Engineer: The target is a MoaD/ThiS family protein from Heimdallarchaeum: MRVIFRLFGQLRSTLGNKAEVEIELEDKEITVLEAIEFLTKTYPELDGLLFTNKKLHSFYNIMINSKTIHHEELSTYLVTEDKTEISILPFVAGG

The starting nanobody, numbered sequentially rather than by an antibody scheme, is: QVQLQESGGGLVQPGGSLRLSCAASGTDVEIGIFGWYRQAPGKERELVASIDLSDVTNYAESVEGRFTISRDNVKNTLYLQMNSLKPEDTAMYYCRDRFTGSWGQGTQVTVSS

The predicted pose of the binder on its target:
């Protein structure tokens, strides 16, 4: 299964302005949280941006198919379709 | 070169308990994404328990409340505690580093009277 991450803001600039990165997994299904953790193992420079004390930083919004996945759902929401796009958007509330 | 070695399988009676161990080398159990899988004869291999780098655990519905995945970071070892075992739990059990895709060789669990 392949997962495509769409990155914005500091996440994008940290990876040399890559807007999308793809990870390939042998599993047929994975949680959204596990997919994000695969991203940080693939690109360790994102770990300190995305995670604090083993928790996803609360100001990132996670979206699939224009739907926000709430942080309390990340550990149970399953990604089962090949080439699922996961957008990681920094929260910006007027600066 | 990730190497995973399972142990602790065996024959038990229904209602019994076993603890499986997975000794890891070439990968760090503390910051990894790991799972226990099982394959019964004539069935597909299925994920039964997982633990991620944030210590979040997930279980298949058929084992929830009976099985517990854990890790010992000092020994670099993954565990599966299996309680209240049933005949349908009979299978070859595998540990897996889900990030690298590496599998252990498996350990047999047989639940029979």
């Amino acid at each position: 299964m392949r997962v495509i991450f769409r990155l914005f803001g500091q996440l994008r600039s940290t990876l040399g302005n890559k807007a999308e990165v793809e990870i390939e997994l042998e599993d047929k299904e994975i949680t959204v949280l596990e997919a994000i953790e695969f991203l940080t193992k693939t690109y360790p420079e994102l770990d300190g941006l995305l995670f604090t004390n083993k928790k996803l930083h609360s100001f990132y919004n996670i979206m699939i198919n224009s739907k926000t996945i709430h942080h309390e759902e990340l550990s149970t929401y399953l990604v089962t379709e090949d080439k699922t796009e996961i957008s990681i958007l920094p929260f910006v509330a007027g600066g | 070169q990730v190497q995973l070695q399972e142990s602790g399988g065996g024959l038990v009676q229904p209602g019994g308990s076993l603890r499986l161990s997975c000794a890891a080398s070439g990968t760090d159990v503390e910051i990894g994404i790991f799972g226990w899988y099982r394959q019964a004869p004539g069935k597909e291999r299925e994920l039964v328990a997982s633990i991620d780098l944030s210590d979040v655990t997930n279980y298949a519905e058929s084992v929830e409340g009976r099985f517990t995945i854990s890790r010992d970071n000092v020994k670099n070892t993954l565990y599966l505690q299996m309680n209240s075992l049933k005949p349908e739990d009979t299978a070859m059990y595998y540990c897996r580093d889900r990030f690298t895709g590496s599998w252990g060789q498996g350990t047999q669990v047989t639940v029979s009277s």

Analyst: All structures and binding effects here come from computation, not measurement.

Engineer: What does D52T/L53F, in the binder's CDR2, do to the strength of the complex?

Analyst: It is predicted to strengthen it, and becomes the baseline. D52 sits against the like charge of target E37, whereas T52 hydrogen-bonds to it. F53 keeps leucine's packing on target E37 and K41 and adds F51. The binder's backbone at 53 and 54 now bonds to E37, and its S50 to target E34. Charge relief and broader packing may both help.

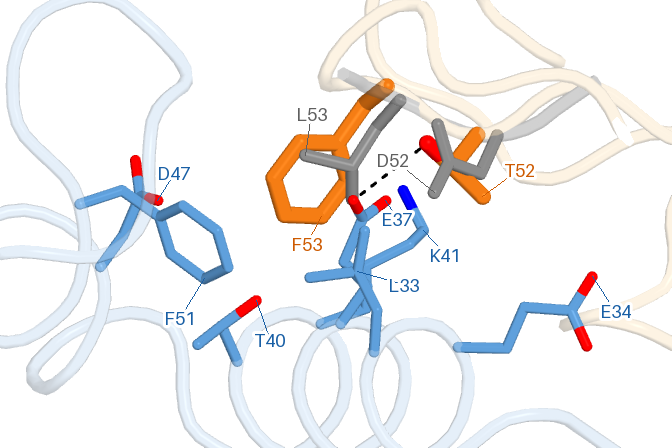
D52T/L53F near target E37, K41 and F51, with old side chains gray, new ones orange and target residues blue. Throughout, dashed lines are the polar contacts of just the one model drawn; the text counts only contacts that most of the models share.

Engineer: Would E30S/F34M, in CDR1, be a gain or a loss for binding?

Analyst: A predicted gain, so both swaps stay. S30 gives up a salt bridge to target K54 and only grazes it, while neither side chain at binder position 34 touches the target steadily. The contacts don't explain this improvement.

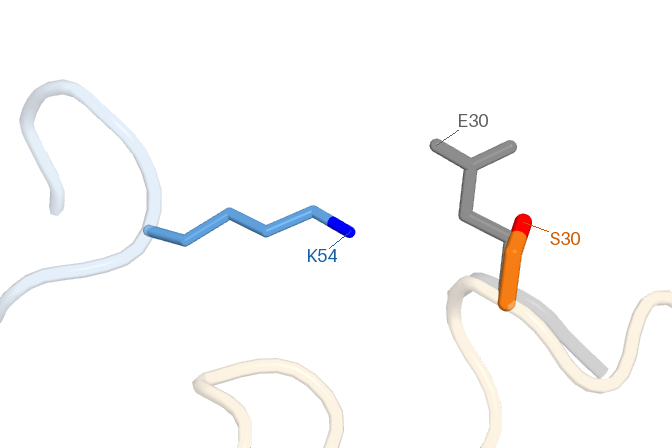
E30S beside target K54.

Engineer: Could S54N/R98E give the binder a tighter hold?

Analyst: No, a far looser hold is expected, and the candidate has no reliable placement. In the baseline, S54 hydrogen-bonds to target E37, and R98 in CDR3 forms salt bridges with target D27 and E34. Glutamate would probably repel those acids, though S54N may share the blame.

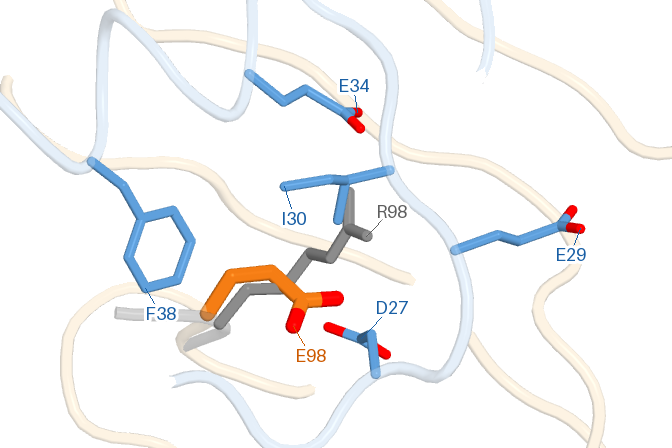
R98E laid onto the earlier design's pose, near target D27 and E34.

Engineer: Would S50D, in CDR2, make a stronger or a weaker candidate?

Analyst: Much weaker, by prediction. The serine hydrogen-bonds to target E34; with aspartate, no dependable complex emerges. Replacing a hydrogen-bond donor with a negative charge beside that glutamate likely turns attraction into repulsion.

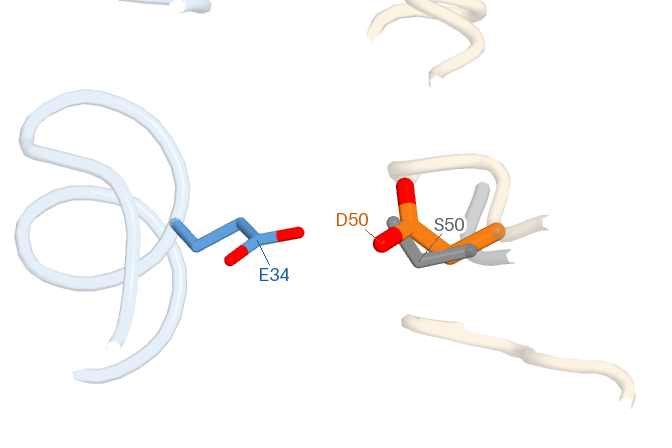
S50D beside target E34.

Engineer: Is R98Q/F99S, in CDR3, likely to strengthen binding?

Analyst: No, it is predicted to weaken it greatly, leaving the bound arrangement uncertain. Glutamine lacks the charge that pairs R98 with target D27 and E34, and serine lacks the ring that F99 rests against target F38, K41 and T42. Either loss could matter.

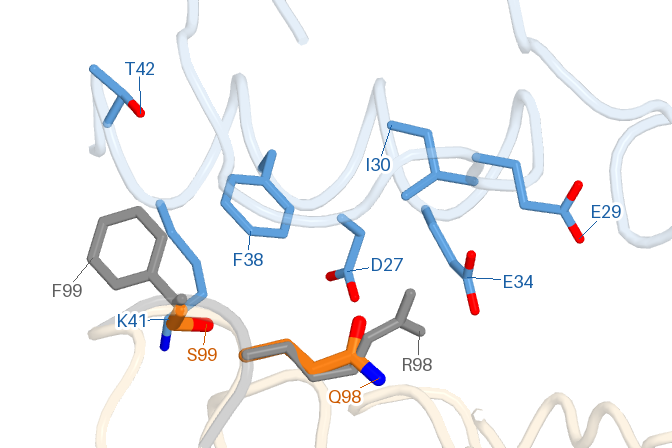
R98Q/F99S laid onto the earlier design's pose, near target D27, E34, F38 and K41.

Engineer: What does F53Y/V56T, in CDR2, do to the complex?

Analyst: It weakens the modelled binding. Y53 keeps the backbone bond to target E37 and the contact with F51, but its other packing shifts from target E37 and K41 to K54. T56 touches target L33 and S75 as valine does. The shifted ring, or a polar group beside that leucine, may be the cost.

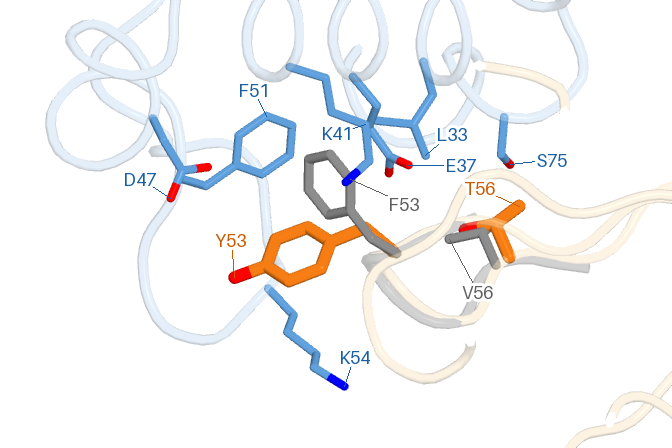
F53Y/V56T among target L33, E37, K41, F51, K54 and S75.

Engineer: Would I31D, in CDR1, be a gain or a loss?

Analyst: A computed gain, and it joins the baseline. Both residues hydrogen-bond to target K41 through their backbone, while binder V56 loses its contact with target S75. A negative charge near the lysine plausibly helps, although no salt bridge appears in this candidate.

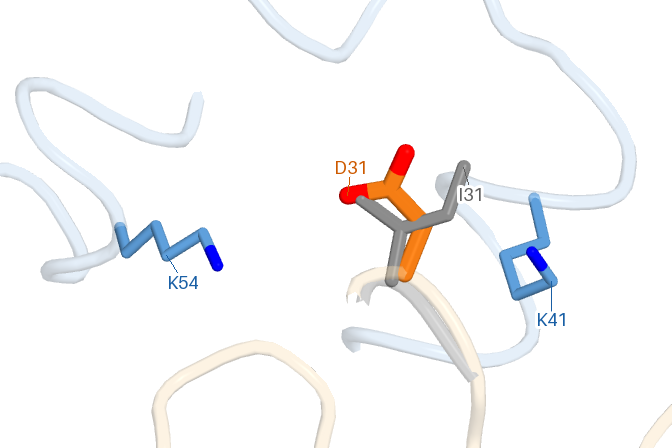
I31D with target K41 and K54.

Engineer: Could F53W/S54I tighten the hold?

Analyst: No, the predicted hold is far looser. W53 lies against target D47 and F51, abandoning phenylalanine's contacts with E37, T40 and K41. I54 touches target E37, F51 and K54 but makes none of serine's hydrogen bonds. Together, the bulkier residues seem to undo the loop's bonding to E37.

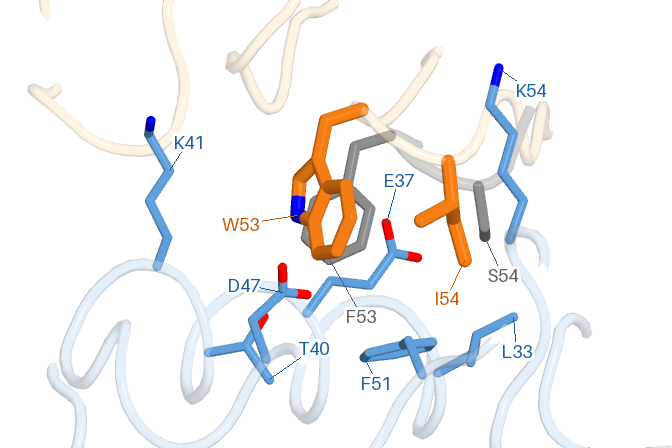
F53W/S54I among target E37, D47, F51 and K54.

Engineer: Would the S50P/F99N candidate be stronger or weaker?

Analyst: Much weaker, the prediction suggests. Proline loses the hydrogen bond to target E34. N99 still meets target K41 but leaves F38 and T42, and binder R98 picks up contact with F38. That apparently cannot make up for losing both a hydroxyl and an aromatic ring.

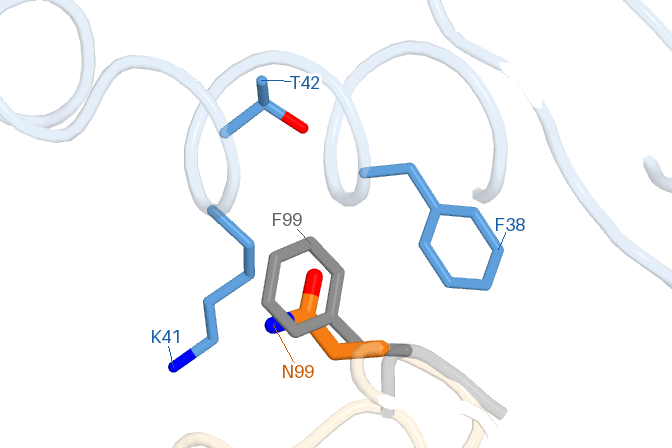
F99N beside target F38, K41 and T42.

Engineer: Is V56L likely to strengthen binding?

Analyst: No, it is expected to weaken it. Leucine keeps valine's contact with target L33 and reaches S75, and binder T52 now touches target E34. However, binder S54 loses its backbone bond to target E37, so the larger side chain may nudge the loop out of position.

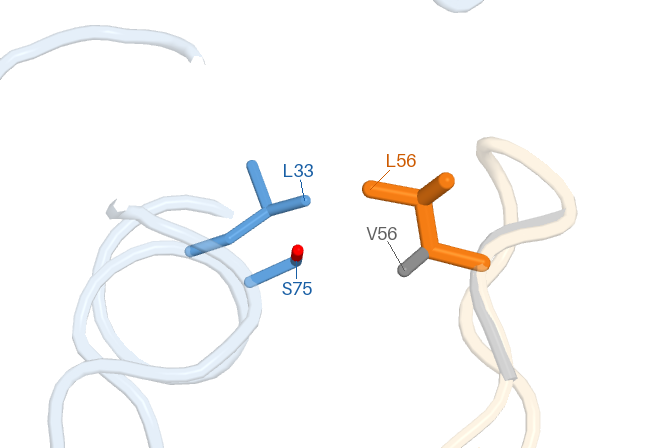
V56L with target L33 and S75.

Engineer: What does R98G/F99E do to the strength of the complex?

Analyst: It sharply weakens predicted binding, with no trustworthy placement. Glycine removes the side chain that bridges target D27 and E34, and glutamate puts a charge where a ring meets target F38. Making CDR3 more negative probably suits this acidic patch poorly.

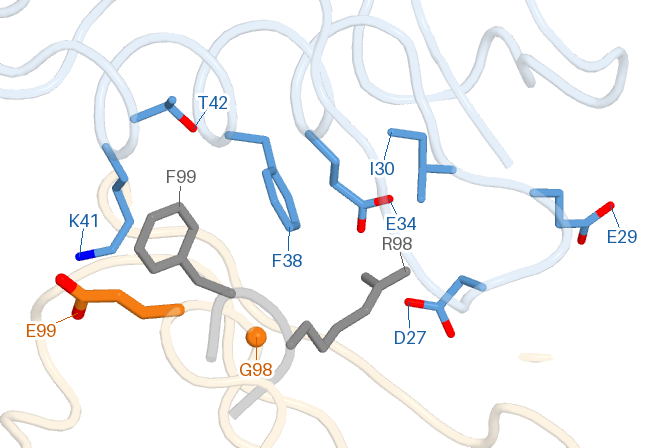
R98G/F99E laid onto the earlier design's pose, near target D27, E34, F38 and K41.

Engineer: Would I33E/F53I be a gain or a loss?

Analyst: A large predicted loss, and the new contacts are uncertain. I33 in CDR1 normally nestles against target E37, F38 and K41, where glutamate would face a like charge. F53I also removes the ring lying against target F51, so this pair cannot separate the causes.

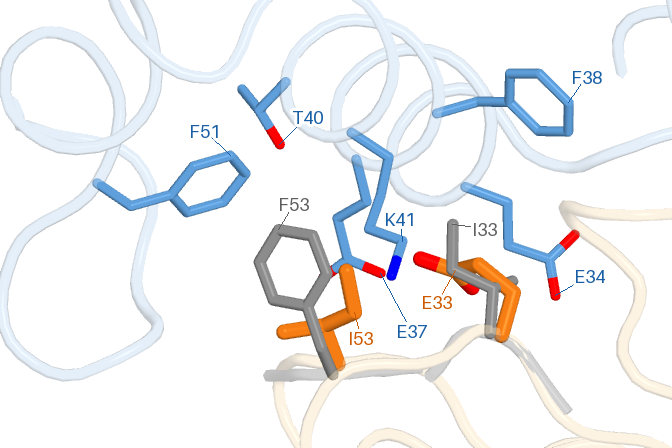
I33E/F53I near target E37, F38, K41 and F51.

Engineer: Could V29I/F53R give a tighter hold?

Analyst: Yes, a tighter hold is predicted, making this the baseline. R53 gives up target F51 but keeps the backbone bond to E37 and the packing on E37 and K41. It adds a hydrogen bond to target T40 and a salt bridge to D47, which plausibly outweigh the nearby positive charge of K41. Binder S54 also gains a bond to the backbone of target K54. Position 29 in CDR1 makes no steady contact either way, though an indirect contribution remains possible.

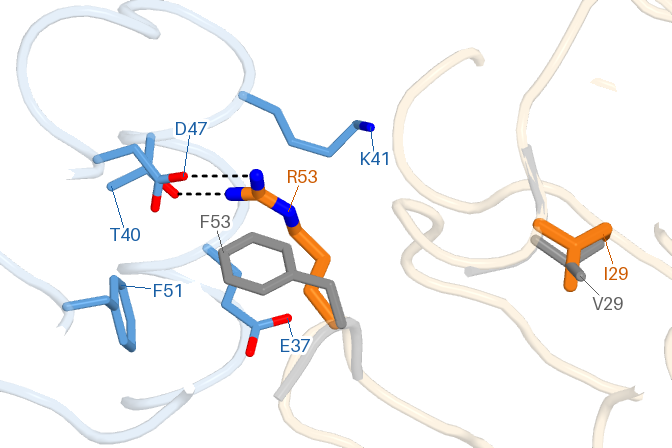
V29I/F53R with target E37, T40, K41, D47 and F51.

Engineer: Would I33T/F99Y make a stronger or a weaker candidate?

Analyst: Far weaker in the prediction, with no convincing bound structure. Binder I33 and F99 both lean on target F38 and K41. Each swap brings a hydroxyl into that largely nonpolar contact, which may be costly to bury.

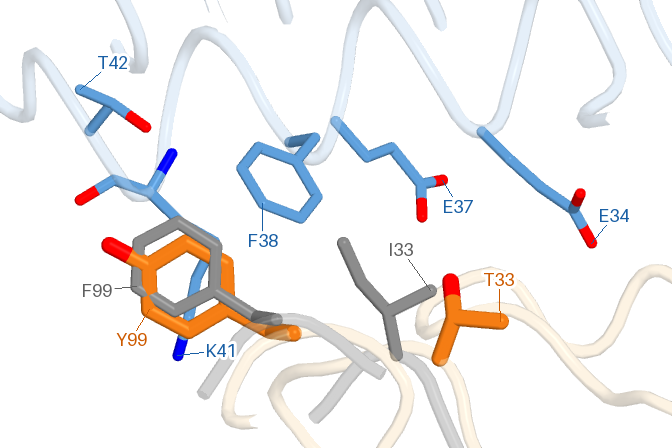
I33T/F99Y around target E37, F38, K41 and T42.

Engineer: Is D31L/R98Y likely to strengthen binding?

Analyst: No, much weaker binding is expected, and the placement is unresolved. In the current baseline, D31 has a salt bridge to target K41 as well as its backbone bond, and R98 pairs with target D27 and E34. Neither replacement is charged, so lost attraction is a likely cause.

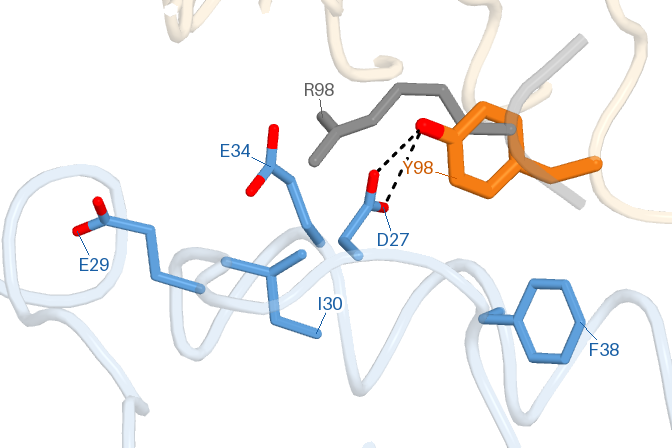
R98Y near target D27, E34 and F38.

Engineer: What does I33E alone do to the complex?

Analyst: It greatly weakens computed binding, again without a reliable arrangement. This swap is therefore damaging even without F53I. It presumably spoils isoleucine's packing on target F38 and K41 while pressing an acid toward E37.

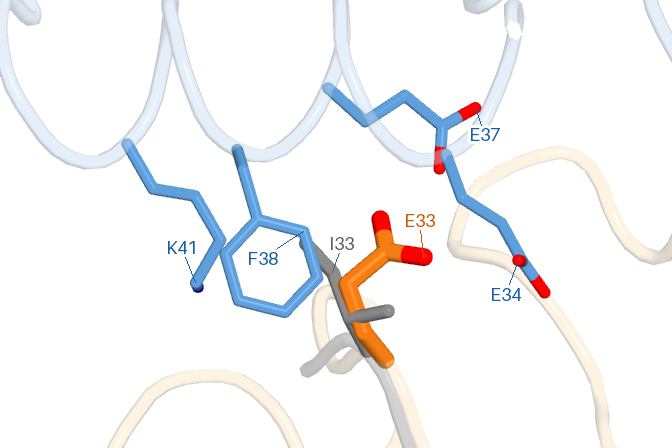
I33E among target E34, E37, F38 and K41.

Engineer: Would S50N be a gain or a loss?

Analyst: A large loss, as modelled. Asparagine still hydrogen-bonds to target E34, while binder T52 gains contact with E34 and binder V56 with target S75. These contacts don't account for the drop; the site may simply need a small donor.

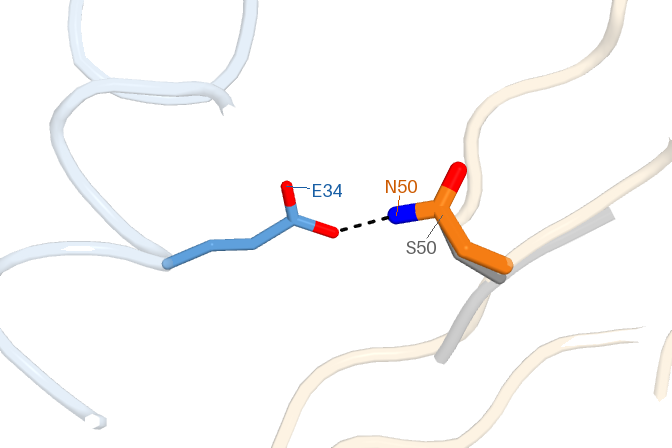
S50N beside target E34.

Engineer: Could R53K tighten the hold?

Analyst: No, the predicted hold is looser. Lysine retains the contacts with target E37, T40, K41 and D47, and even avoids the close like-charge approach to K41. The contacts leave the loss unexplained, though arginine's broad, flat tip may bond with better geometry.

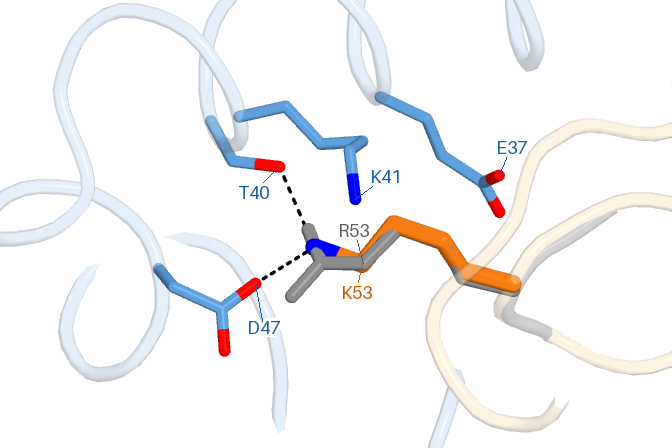
R53K with target E37, T40, K41 and D47.

Engineer: Would D31E/G32N, in CDR1, be stronger or weaker?

Analyst: Far weaker, by prediction. E31 loses aspartate's backbone bond and salt bridge to target K41. N32 hydrogen-bonds to that lysine, which glycine only brushes, but binder I33 and R53 stop packing against it. New contacts from binder I33 to target E34, and from binder R98 to the backbone of target E29, apparently don't offset the disruption around K41.

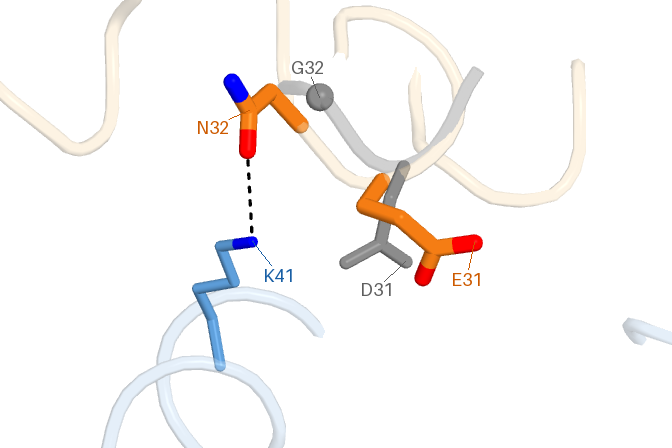
D31E/G32N beside target K41.

Engineer: Which design comes out best overall?

Analyst: The one carrying V29I/E30S/I31D/F34M/D52T/L53R. It is predicted to bind far better than the start, with a confidently modelled interface. Its sequence is: QVQLQESGGGLVQPGGSLRLSCAASGTDISDGIMGWYRQAPGKERELVASITRSDVTNYAESVEGRFTISRDNVKNTLYLQMNSLKPEDTAMYYCRDRFTGSWGQGTQVTVSS

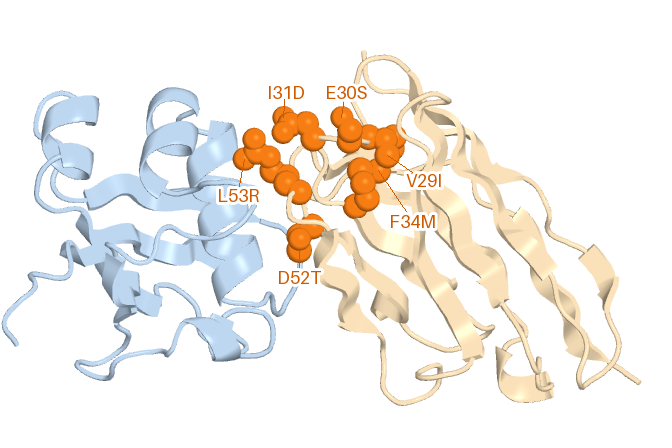
The whole final complex, with the target pale blue, the binder pale orange and side chains that differ from the start as orange spheres.

Engineer: What does this target want from a binder?

Analyst: The predictions favor positive charges and small hydrogen-bond donors facing its acids. Binder R96 and R98 pair with the patch formed by target E26, D27 and E34. Binder S50 bonds to target E34, and binder T52 and S54 to target E37. At binder position 53, arginine reaches target T40 and D47 and fares better than lysine. The target's lysines take acids, with binder D31 at K41 and binder D55 at K54.

They also favor nonpolar side chains at binder I33 and F99, against target F38 and K41, and a compact valine at 56 against target L33. The evidence for positions 52, 54, 98 and 99 comes from paired swaps, and that for 55 and 96 from contacts alone.

The predictions argue against acids at binder positions 33, 50 and 98, polar replacements for I33 or F99, and extra bulk at 50, 54 or 56. An added contact seems a poor trade when it disturbs the hydrogen bonds to target E37 or the packing around target K41.